# Mutating a minibinder against HisH

The target is imidazole glycerol phosphate synthase subunit HisH.

Target sequence: MITIVDYGMGNLGSIRNMLTKIGAASEISSDPRAVMAAQKLILPGVGAFDAGMQSLERNGLRSVLDERVLGARVPTLGICLGMQLMTRHSAEGDRAGLGWIDAQVLRFEPGDAGLKVPHMGWNLVAPARPDALLENLPEQSRFYFVHSYYVACADRNDVLLTTSYGRQFDSGLHRDNVWGVQFHPEKSHKFGMQLLTNFANGCV

Starting minibinder sequence: NKEEKLSKLIDKIFDILEKVLKKYPDDEIILHQVADILNDLVFNVDSKKLKEKVKKFLYKQLKKYPDFKDFAYLIEHAND

Structure prediction before any mutation:
């Protein structure tokens, strides 16, 4: 059973629908008691970092997530904004995050004339190392990205995936029981289905 | 029937998307938003016939925007 955390931001139905397609049991919940009972977590989201943090706090979810993720060490996947919220700080709103991962969120700078912001569309990922999340992914797997800010991990051992868009950035992370991806598996067809299958079945 | 009604709705969506692209032919944000809508359509329709309908529309747009790789990519993965 995977609990998809509903703090009022994100395309949660699409994530649930893809989990259903791969045969993984899931529920969407904003109830702190349901989150406190979770055995696996997905922290989703789209939108502004500071709004996401405000919504987590307003919904009474921050302390329960800290207990489940840091205390009980349940396997947790952050998707898009959810990955960013796991970090120490974001330039988007100059706001502190959950602090589970020693990383910062920075804005893409249009340093050359050809770089558009936001980064939108299908792009490659490069694994930094083998990982349960990446099992059976084809070489040259592509995922759907839509974001103006990116994660920069302080500890390079936390980096699971990198992607190039004008510059190389950390498109995936893994530390202990916490995984994060900047892209949207729920929009990434068979590649996203494989990644979510790996999380559901292989990330313990 | 339900599939015929959905097919007609998809045709109306295509008409709207073409009008938007005609009005804003050089707007990359709009182009990506159109691709995102087509991605949702092709992934969420269950019928082979409807998937082929979306795929044919994608080919039409790719001819107009040959350098926009997302249309080609969506065509490649329409049956995933």
């Amino acid at each position: 059973m995977i609990t998809i955390v509903d703090y009022g931001m994100g395309n949660l139905g699409s994530i649930r629908n893809m989990l259903t397609k791969i045969g993984a049991a899931s529920e969407i919940s904003s109830d702190p008691r349901a989150v406190m009972a979770a055995q696996k977590l997905i922290l989703p989201g789209v939108g502004a970092f500071d709004a996401g943090m405000q919504s987590l706090e307003r919904n009474g979810l921050r302390s329960v997530l800290d207990e489940r993720v840091l205390g009980a060490r349940v396997p947790t996947l952050g998707i898009c904004l959810g990955m960013q919220l796991m970090t120490r700080h974001s330039a988007e709103g100059d706001r502190a995050g959950l602090g589970w991962i020693d990383a910062q969120v920075l804005r893409f700078e249009p340093g050359d004339a050809g770089l558009k912001v936001p980064h939108m569309g299908w792009n490659l990922v490069a694994p930094a190392r083998p990982d349960a999340l990446l099992e059976n992914l084809p070489e040259q797997s592509r995922f759907y990205f839509v974001h103006s800010y990116y994660v920069a991990c302080a500890d390079r051992n936390d980096v699971l995936l990198t992607t190039s868009y004008g510059r190389q950035f950390d498109s995936g992370l893994h530390r202990d029981n916490v995984w994060g991806v900047q892209f949207h598996p729920e929009k990434s067809h068979k590649f996203g289905m494989q990644l979510l299958t790996n999380f559901a079945n292989g990330c313990v | 029937n339900k599939e015929e009604k959905l097919s007609k709705l998809i045709d109306k969506i295509f008409d709207i998307l073409e009008k938007v692209l005609k009005k804003y032919p050089d707007d990359e944000i709009i182009l990506h938003q159109v691709a995102d809508i087509l991605n949702d359509l092709v992934f969420n329709v269950d019928s082979k016939k409807l998937k082929e309908k979306v795929k044919k529309f994608l080919y039409k747009q790719l001819k107009k925007y040959p350098d926009f790789k997302d249309f080609a990519y969506l065509i490649e993965h329409a049956n995933d």

Every structure and outcome here comes from a computational prediction, and none has been measured in an experiment.

1. K69N+Y73M leaves computed binding about the same. Both positions lie on the binder's helix 4. Met73 rests against the target's Trp122 and Arg142 just as Tyr73 does, which suggests that this spot does not need an aromatic ring. Lys69 has no stable partner, and Asn69 only grazes Trp122. Elsewhere, the binder's Asp80 gains a salt bridge to target Lys190, while its Leu74 loses contact with Trp122. The starting design remains the parent sequence.

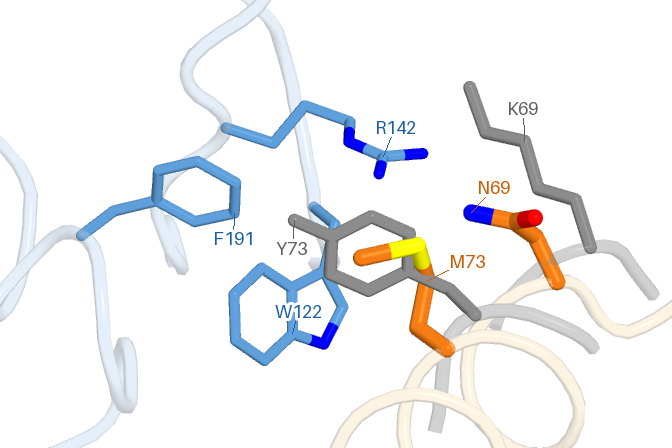
K69N+Y73M is shown near target Trp122, Arg142 and Phe191, with old side chains in gray, new ones in orange and target residues in blue. Throughout, dashed lines are the polar contacts of just the one model drawn; the text counts only contacts that most of the models share.

2. N39V+L74H is predicted to weaken binding greatly. In the parent sequence, Asn39 on helix 2 hydrogen-bonds to the target's His189 and to the backbone of its Lys187, while Leu74 lies against target Trp122. A valine side chain cannot form those bonds, and histidine brings polarity to a hydrophobic contact. Either could be costly, but the variant cannot be placed reliably on the target, so its contacts are unknown. Neither mutation is kept.

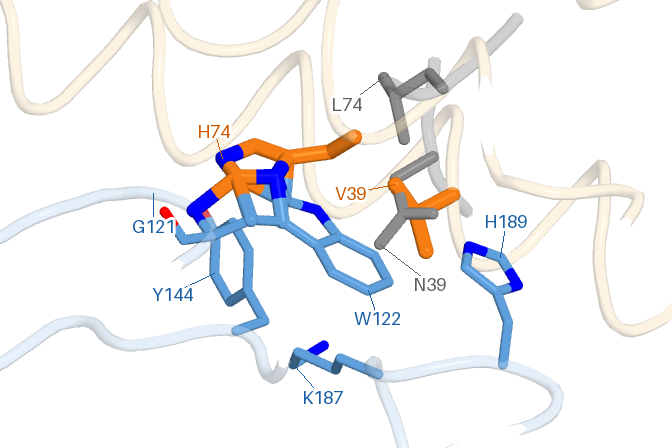
N39V+L74H is shown with target Trp122, Lys187 and His189.

3. With K69I+L74K, computed binding drops sharply, and the pair is discarded. Again the model finds no dependable arrangement of the complex. Since Lys69 makes no lasting contact in the parent sequence, the likelier cause is position 74, where a charged lysine replaces the leucine lying against the indole ring of target Trp122.

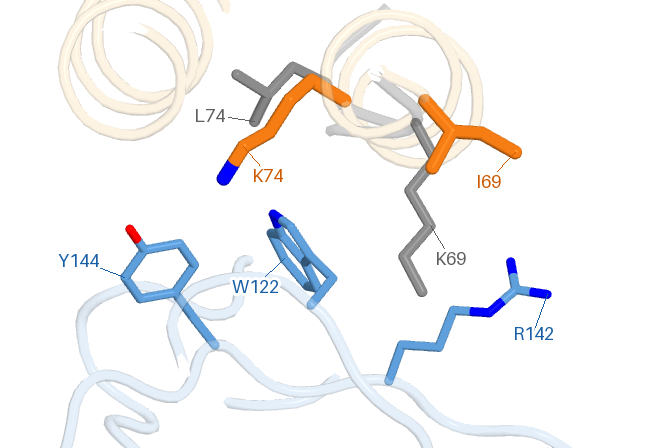
K69I+L74K is shown with target Trp122, Arg142 and Tyr144.

4. N39L+D70H underperforms the parent sequence by a wide margin in silico. Leucine is close to asparagine in size but lacks the amide that bonds to target Lys187 and His189. On helix 4, histidine replaces the small, acidic Asp70 beside target Trp122. The modelled complex is too uncertain to separate these effects, and both mutations are dropped.

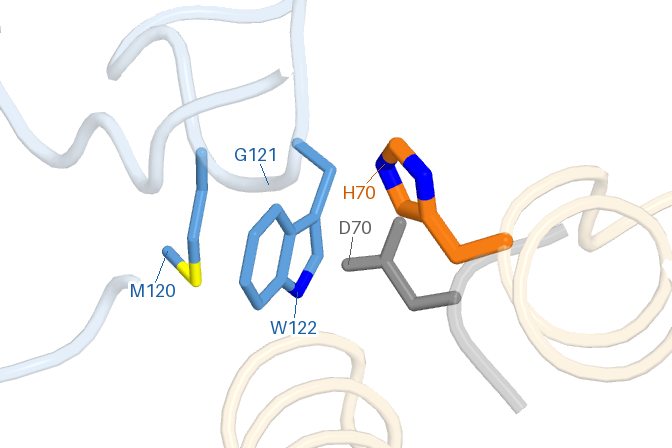
D70H is shown with target Met120, Gly121 and Trp122.

5. E28Y+H77M is predicted to strengthen binding greatly. Glu28, on helix 2, only brushes target Lys116. Tyr28 lies against the target's Lys116 and Met120 and hydrogen-bonds to Tyr165 and to the backbone of Pro118 and Met120. Tyrosine plausibly suits this loop because it offers both a broad ring for packing and a hydroxyl for exposed polar groups. On helix 4, Met77 gives up the backbone hydrogen bond from His77 to target His189, but it packs against that residue and retains contact with Phe191. The binder's Asn39 and Val42 also gain contacts with His189. The changes around Tyr28 are the more striking, although neither mutation is tested alone. This variant becomes the parent sequence.

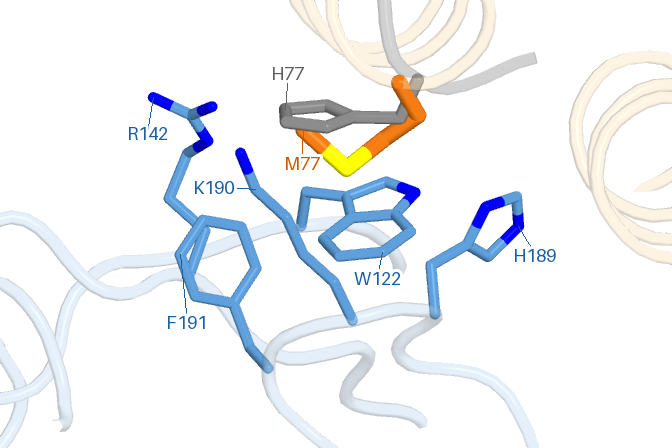
H77M is shown with target Trp122, His189 and Phe191.

6. D70R+Y73E sends computed binding far down and is not kept. In the parent sequence, Asp70 touches target Gly121 and Trp122 and hydrogen-bonds to the Trp122 backbone, while Tyr73 covers Trp122 and Arg142. Arginine reverses the charge at position 70 and adds bulk, and glutamate removes a broad packing surface at 73. Glu73 might look like a partner for Arg142, but no trustworthy model of the complex emerges to support that idea.

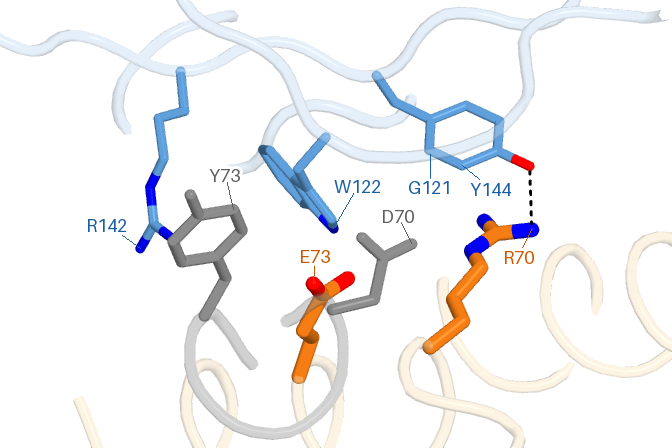
D70R+Y73E is shown with target Gly121, Trp122 and Arg142.

7. I29L+H32N underperforms in silico. Both residues sit on helix 2, facing the target loop around Met120. Ile29 lightly touches Pro118 and Met120, whereas Leu29 grazes only Met120. Asn32 still contacts Met120, as His32 does. The smaller amide may cover the methionine less well than an imidazole ring, but the contacts change too little to explain the loss. The parent sequence stands.

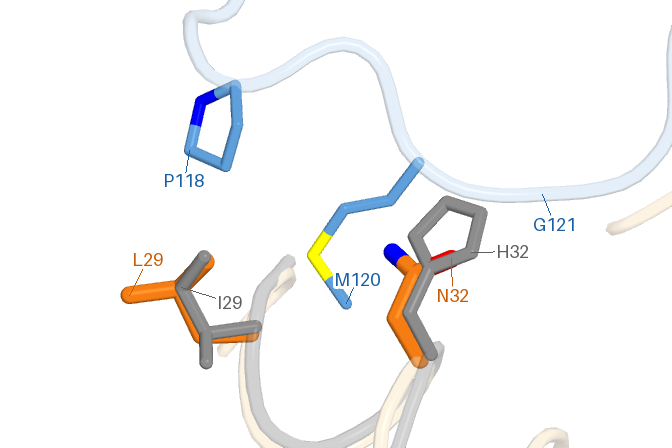
I29L+H32N is shown with target Pro118, Met120 and Gly121.

8. F43I+Y73I outperforms the parent sequence in silico. On helix 2, Phe43 reaches the target's Met18, Lys21, His189 and Met193, while the smaller Ile43 settles against Lys187 and His189. On helix 4, Ile73 keeps the contact with target Trp122 and lets go of Arg142. The binder's Met77 now reaches Trp122 as well, although its Asn39 loses a backbone hydrogen bond to His189. Trimming the aromatic side chains may let the helices seat more comfortably, but the benefit cannot be assigned to either mutation. Both are carried forward in the new parent sequence.

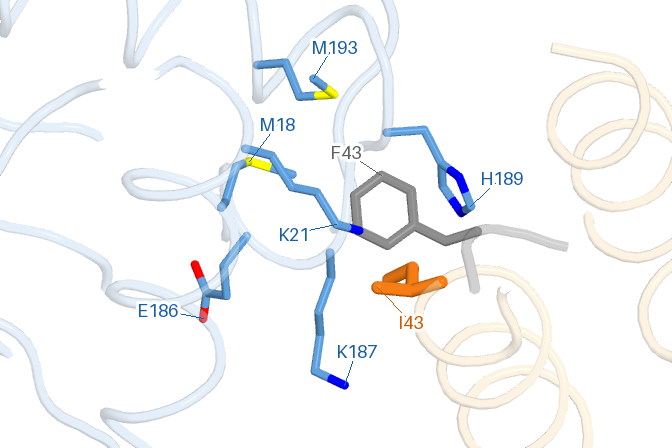
F43I is shown with target Met18, Lys21, Lys187, His189 and Met193.

9. Computed binding goes down with L31I+H32Q. Position 31 on helix 2 has no steady contact with the target in either form. Gln32 stays against target Met120 and adds a hydrogen bond to its backbone, and the binder's Asp36 gains one to target Tyr144. However, the binder's Tyr28 loses its packing against Met120 and its bonds to the Pro118 and Met120 backbone. The new hydrogen bonds apparently fail to repay that disruption, and the variant is set aside.

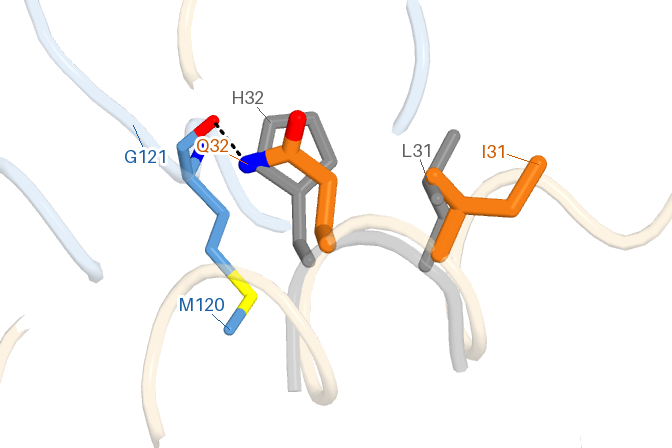
L31I+H32Q is shown with target Met120 and Gly121.

10. I30V+F68N makes no appreciable difference to predicted binding. Position 30 on helix 2 and position 68 in a binder loop have no persistent contact with the target before or after mutation. The binder's Met77 slips away from target Trp122 at no evident cost. The parent sequence is retained.

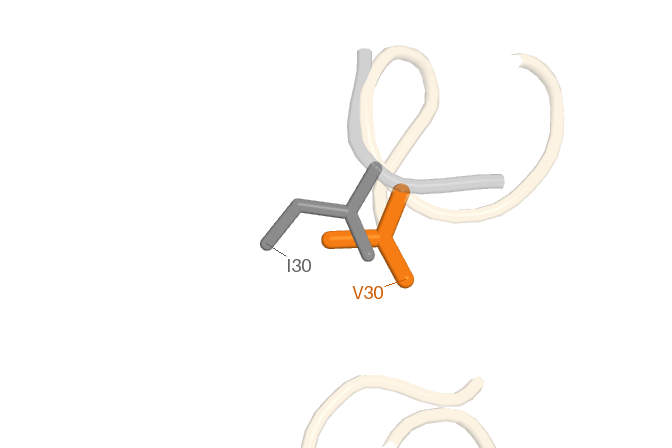
I30V is shown, with no target residue near enough to be drawn.

11. H32Q+L74I is predicted to weaken binding severely. Gln32 again bonds to the backbone of target Met120, while the binder's Tyr28 loses its hold on Pro118 and Met120. In addition, Ile74 only skims target Trp122, where Leu74 packs against it. The drop is larger than in variant 9, suggesting that shape matters at position 74: isoleucine is hydrophobic too, but it branches closer to the backbone. Both mutations are rejected.

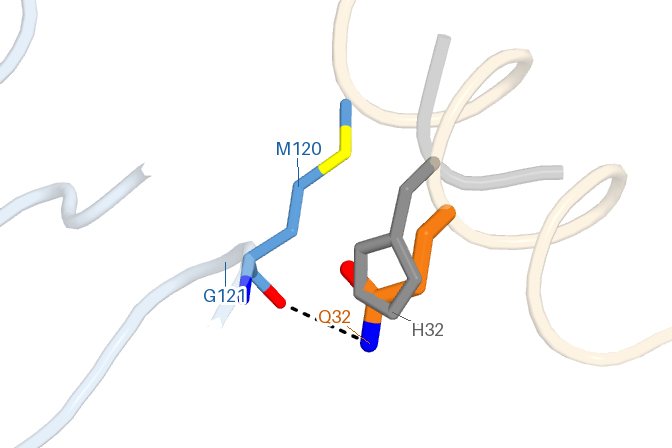
H32Q is shown with target Met120 and Gly121.

12. K2E+H32Q lowers computed binding and is not adopted. Position 2, on helix 1, makes no stable target contact with either charge. Gln32 forms its bond to the target's Met120 backbone, and the binder's Tyr28 suffers the same losses as before. Added contacts from binder Asp36 to target Met120 and Tyr144, and from binder Ile73 to target Arg142, do not make up the difference.

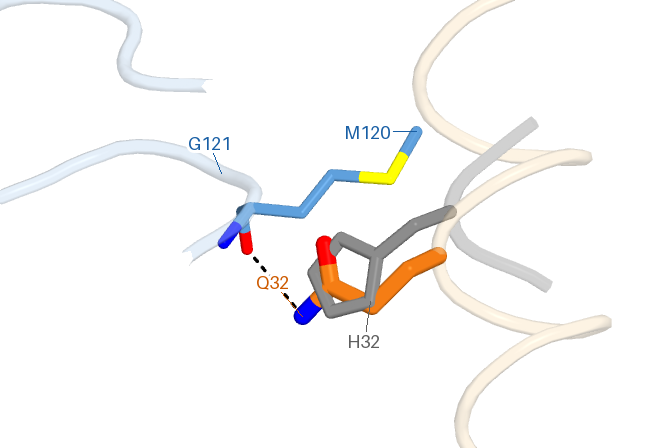
H32Q is shown beside Met120 and Gly121 of the target.

13. K2E+Q33L performs on a par with the parent sequence in silico, so the parent stays. Glu2 has no lasting target partner, and position 33 on helix 2 only brushes target Met120, whether it holds glutamine or leucine. Extra hydrophobicity seems to offer little where the side chain hardly reaches the target.

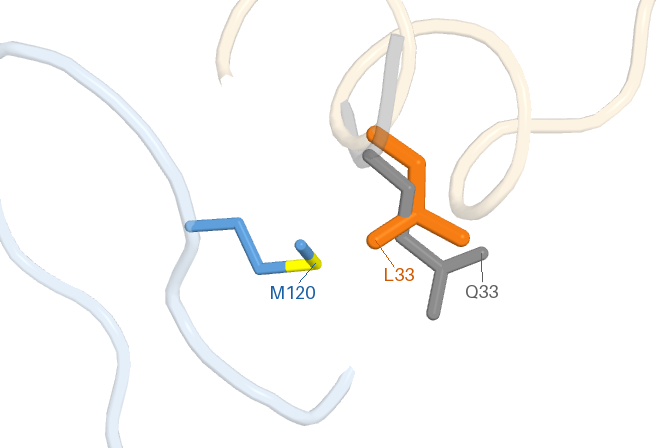
Q33L is shown with target Met120.

14. I30V+H32Q is predicted to weaken binding and is left behind. Val30 has no steady target contact, and the interface shifts as in variant 12: Gln32 bonds to the backbone of target Met120, while the binder's Tyr28 disengages from Pro118 and Met120. Because I30V and K2E each also appear in a neutral variant, H32Q is the probable cause of these recurring losses. Gln32 may compete with Tyr28 for the same stretch of target backbone.

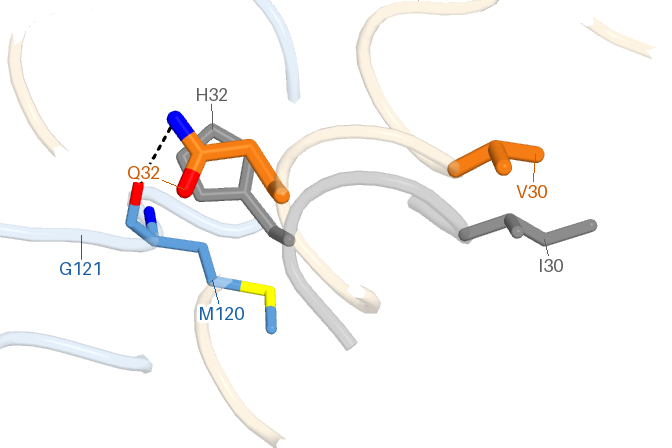
I30V+H32Q is shown with target Met120 and Gly121.

15. With Y28Q+E76A, computed binding falls. Gln28 maintains none of the tyrosine's contacts with target Lys116, Pro118, Met120 and Tyr165, so the ability to hydrogen-bond appears insufficient without the ring's reach and surface. On helix 4, Ala76 removes the salt bridge between Glu76 and target Arg142. Both losses may contribute, and the parent sequence is unchanged.

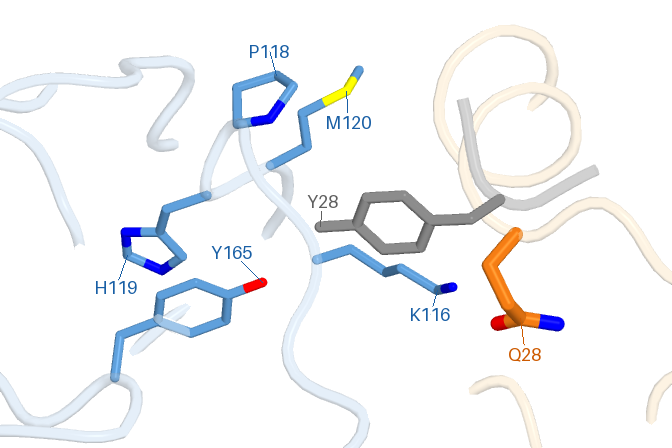
Y28Q is shown with target Lys116, Pro118, Met120 and Tyr165.

16. D70N+L74A underperforms heavily in silico and is discarded. Asp70 and Leu74 both press against target Trp122 in the parent sequence. Asn70 merely grazes Gly121 and Trp122, and the short Ala74 has no stable contact. Over on helix 2, Tyr28 loses its hydrogen bonds to target Tyr165 and the Met120 backbone, which suggests that loosening helix 4 also disturbs the neighboring part of the interface.

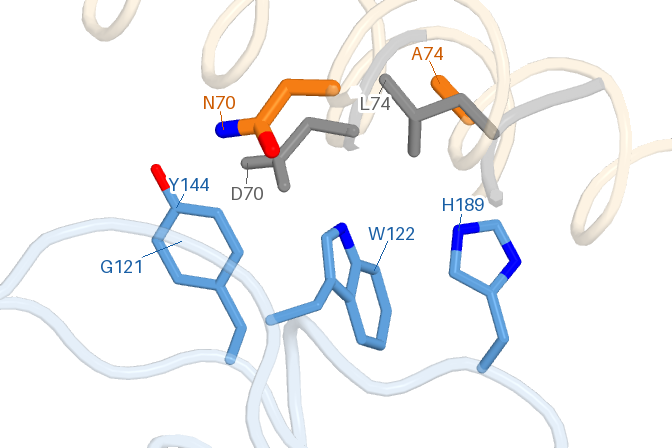
D70N+L74A is shown with target Gly121, Trp122, Tyr144 and His189.

17. Q33L+I43G leaves predicted binding essentially level. Leu33 makes no steady contact. Gly43 gives up the isoleucine's packing against target Lys187 and His189, but its backbone hydrogen-bonds to target Lys21, and the binder's Asn39 regains its backbone bond to His189. These bonds may offset the lost packing, or the Ile43 side chain may contribute little. The parent sequence is kept.

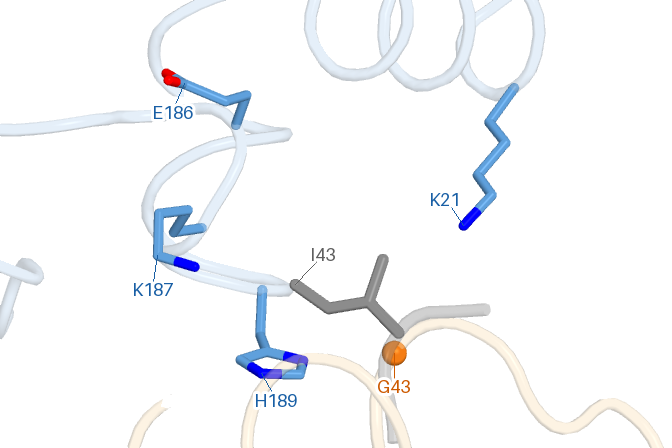
I43G is shown with target Lys21, Glu186, Lys187 and His189.

The best design overall is variant 8, which carries E28Y+F43I+Y73I+H77M. It is predicted to bind far more strongly than the starting design, and its interface is modelled with confidence.

Final sequence: NKEEKLSKLIDKIFDILEKVLKKYPDDYIILHQVADILNDLVINVDSKKLKEKVKKFLYKQLKKYPDFKDFAILIEMAND

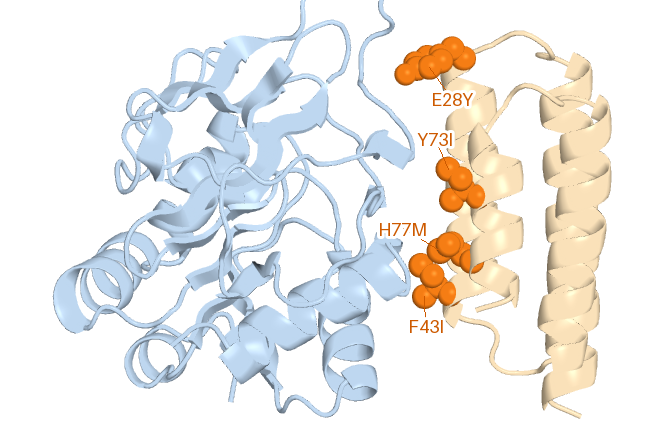
The final complex shows the target in pale blue and the binder in pale orange, with the side chains of E28Y+F43I+Y73I+H77M as orange spheres.

Against HisH, the predictions favor an interface carried by binder helices 2 and 4. On helix 2, they favor Tyr28, which combines packing with hydrogen bonds at the target loop from Lys116 to Met120, and His32 against Met120. Farther along, Asn39 supplies hydrogen bonds to target Lys187 and His189. The binder's acidic Asp36 and Asp40 form salt bridges with Lys187, though no variant tests them. Position 43 needs no large side chain, since isoleucine and glycine fare alike.

On helix 4, the predictions favor Asp70 and the hydrophobic Ile73, Leu74 and Met77 around target Trp122. Met77 also reaches target His189 and Phe191, and the binder's Glu76 pairs with target Arg142. Every variant that replaces Asn39, Asp70 or Leu74 shows a large computed loss, although each carries a second mutation. The predictions therefore argue against aliphatic residues at 39, loss of the aspartate at 70, and polar, shortened or differently branched residues at 74. They also disfavor amides at 32, particularly glutamine, whose added hydrogen bond repeatedly comes with a loss of Tyr28 contacts.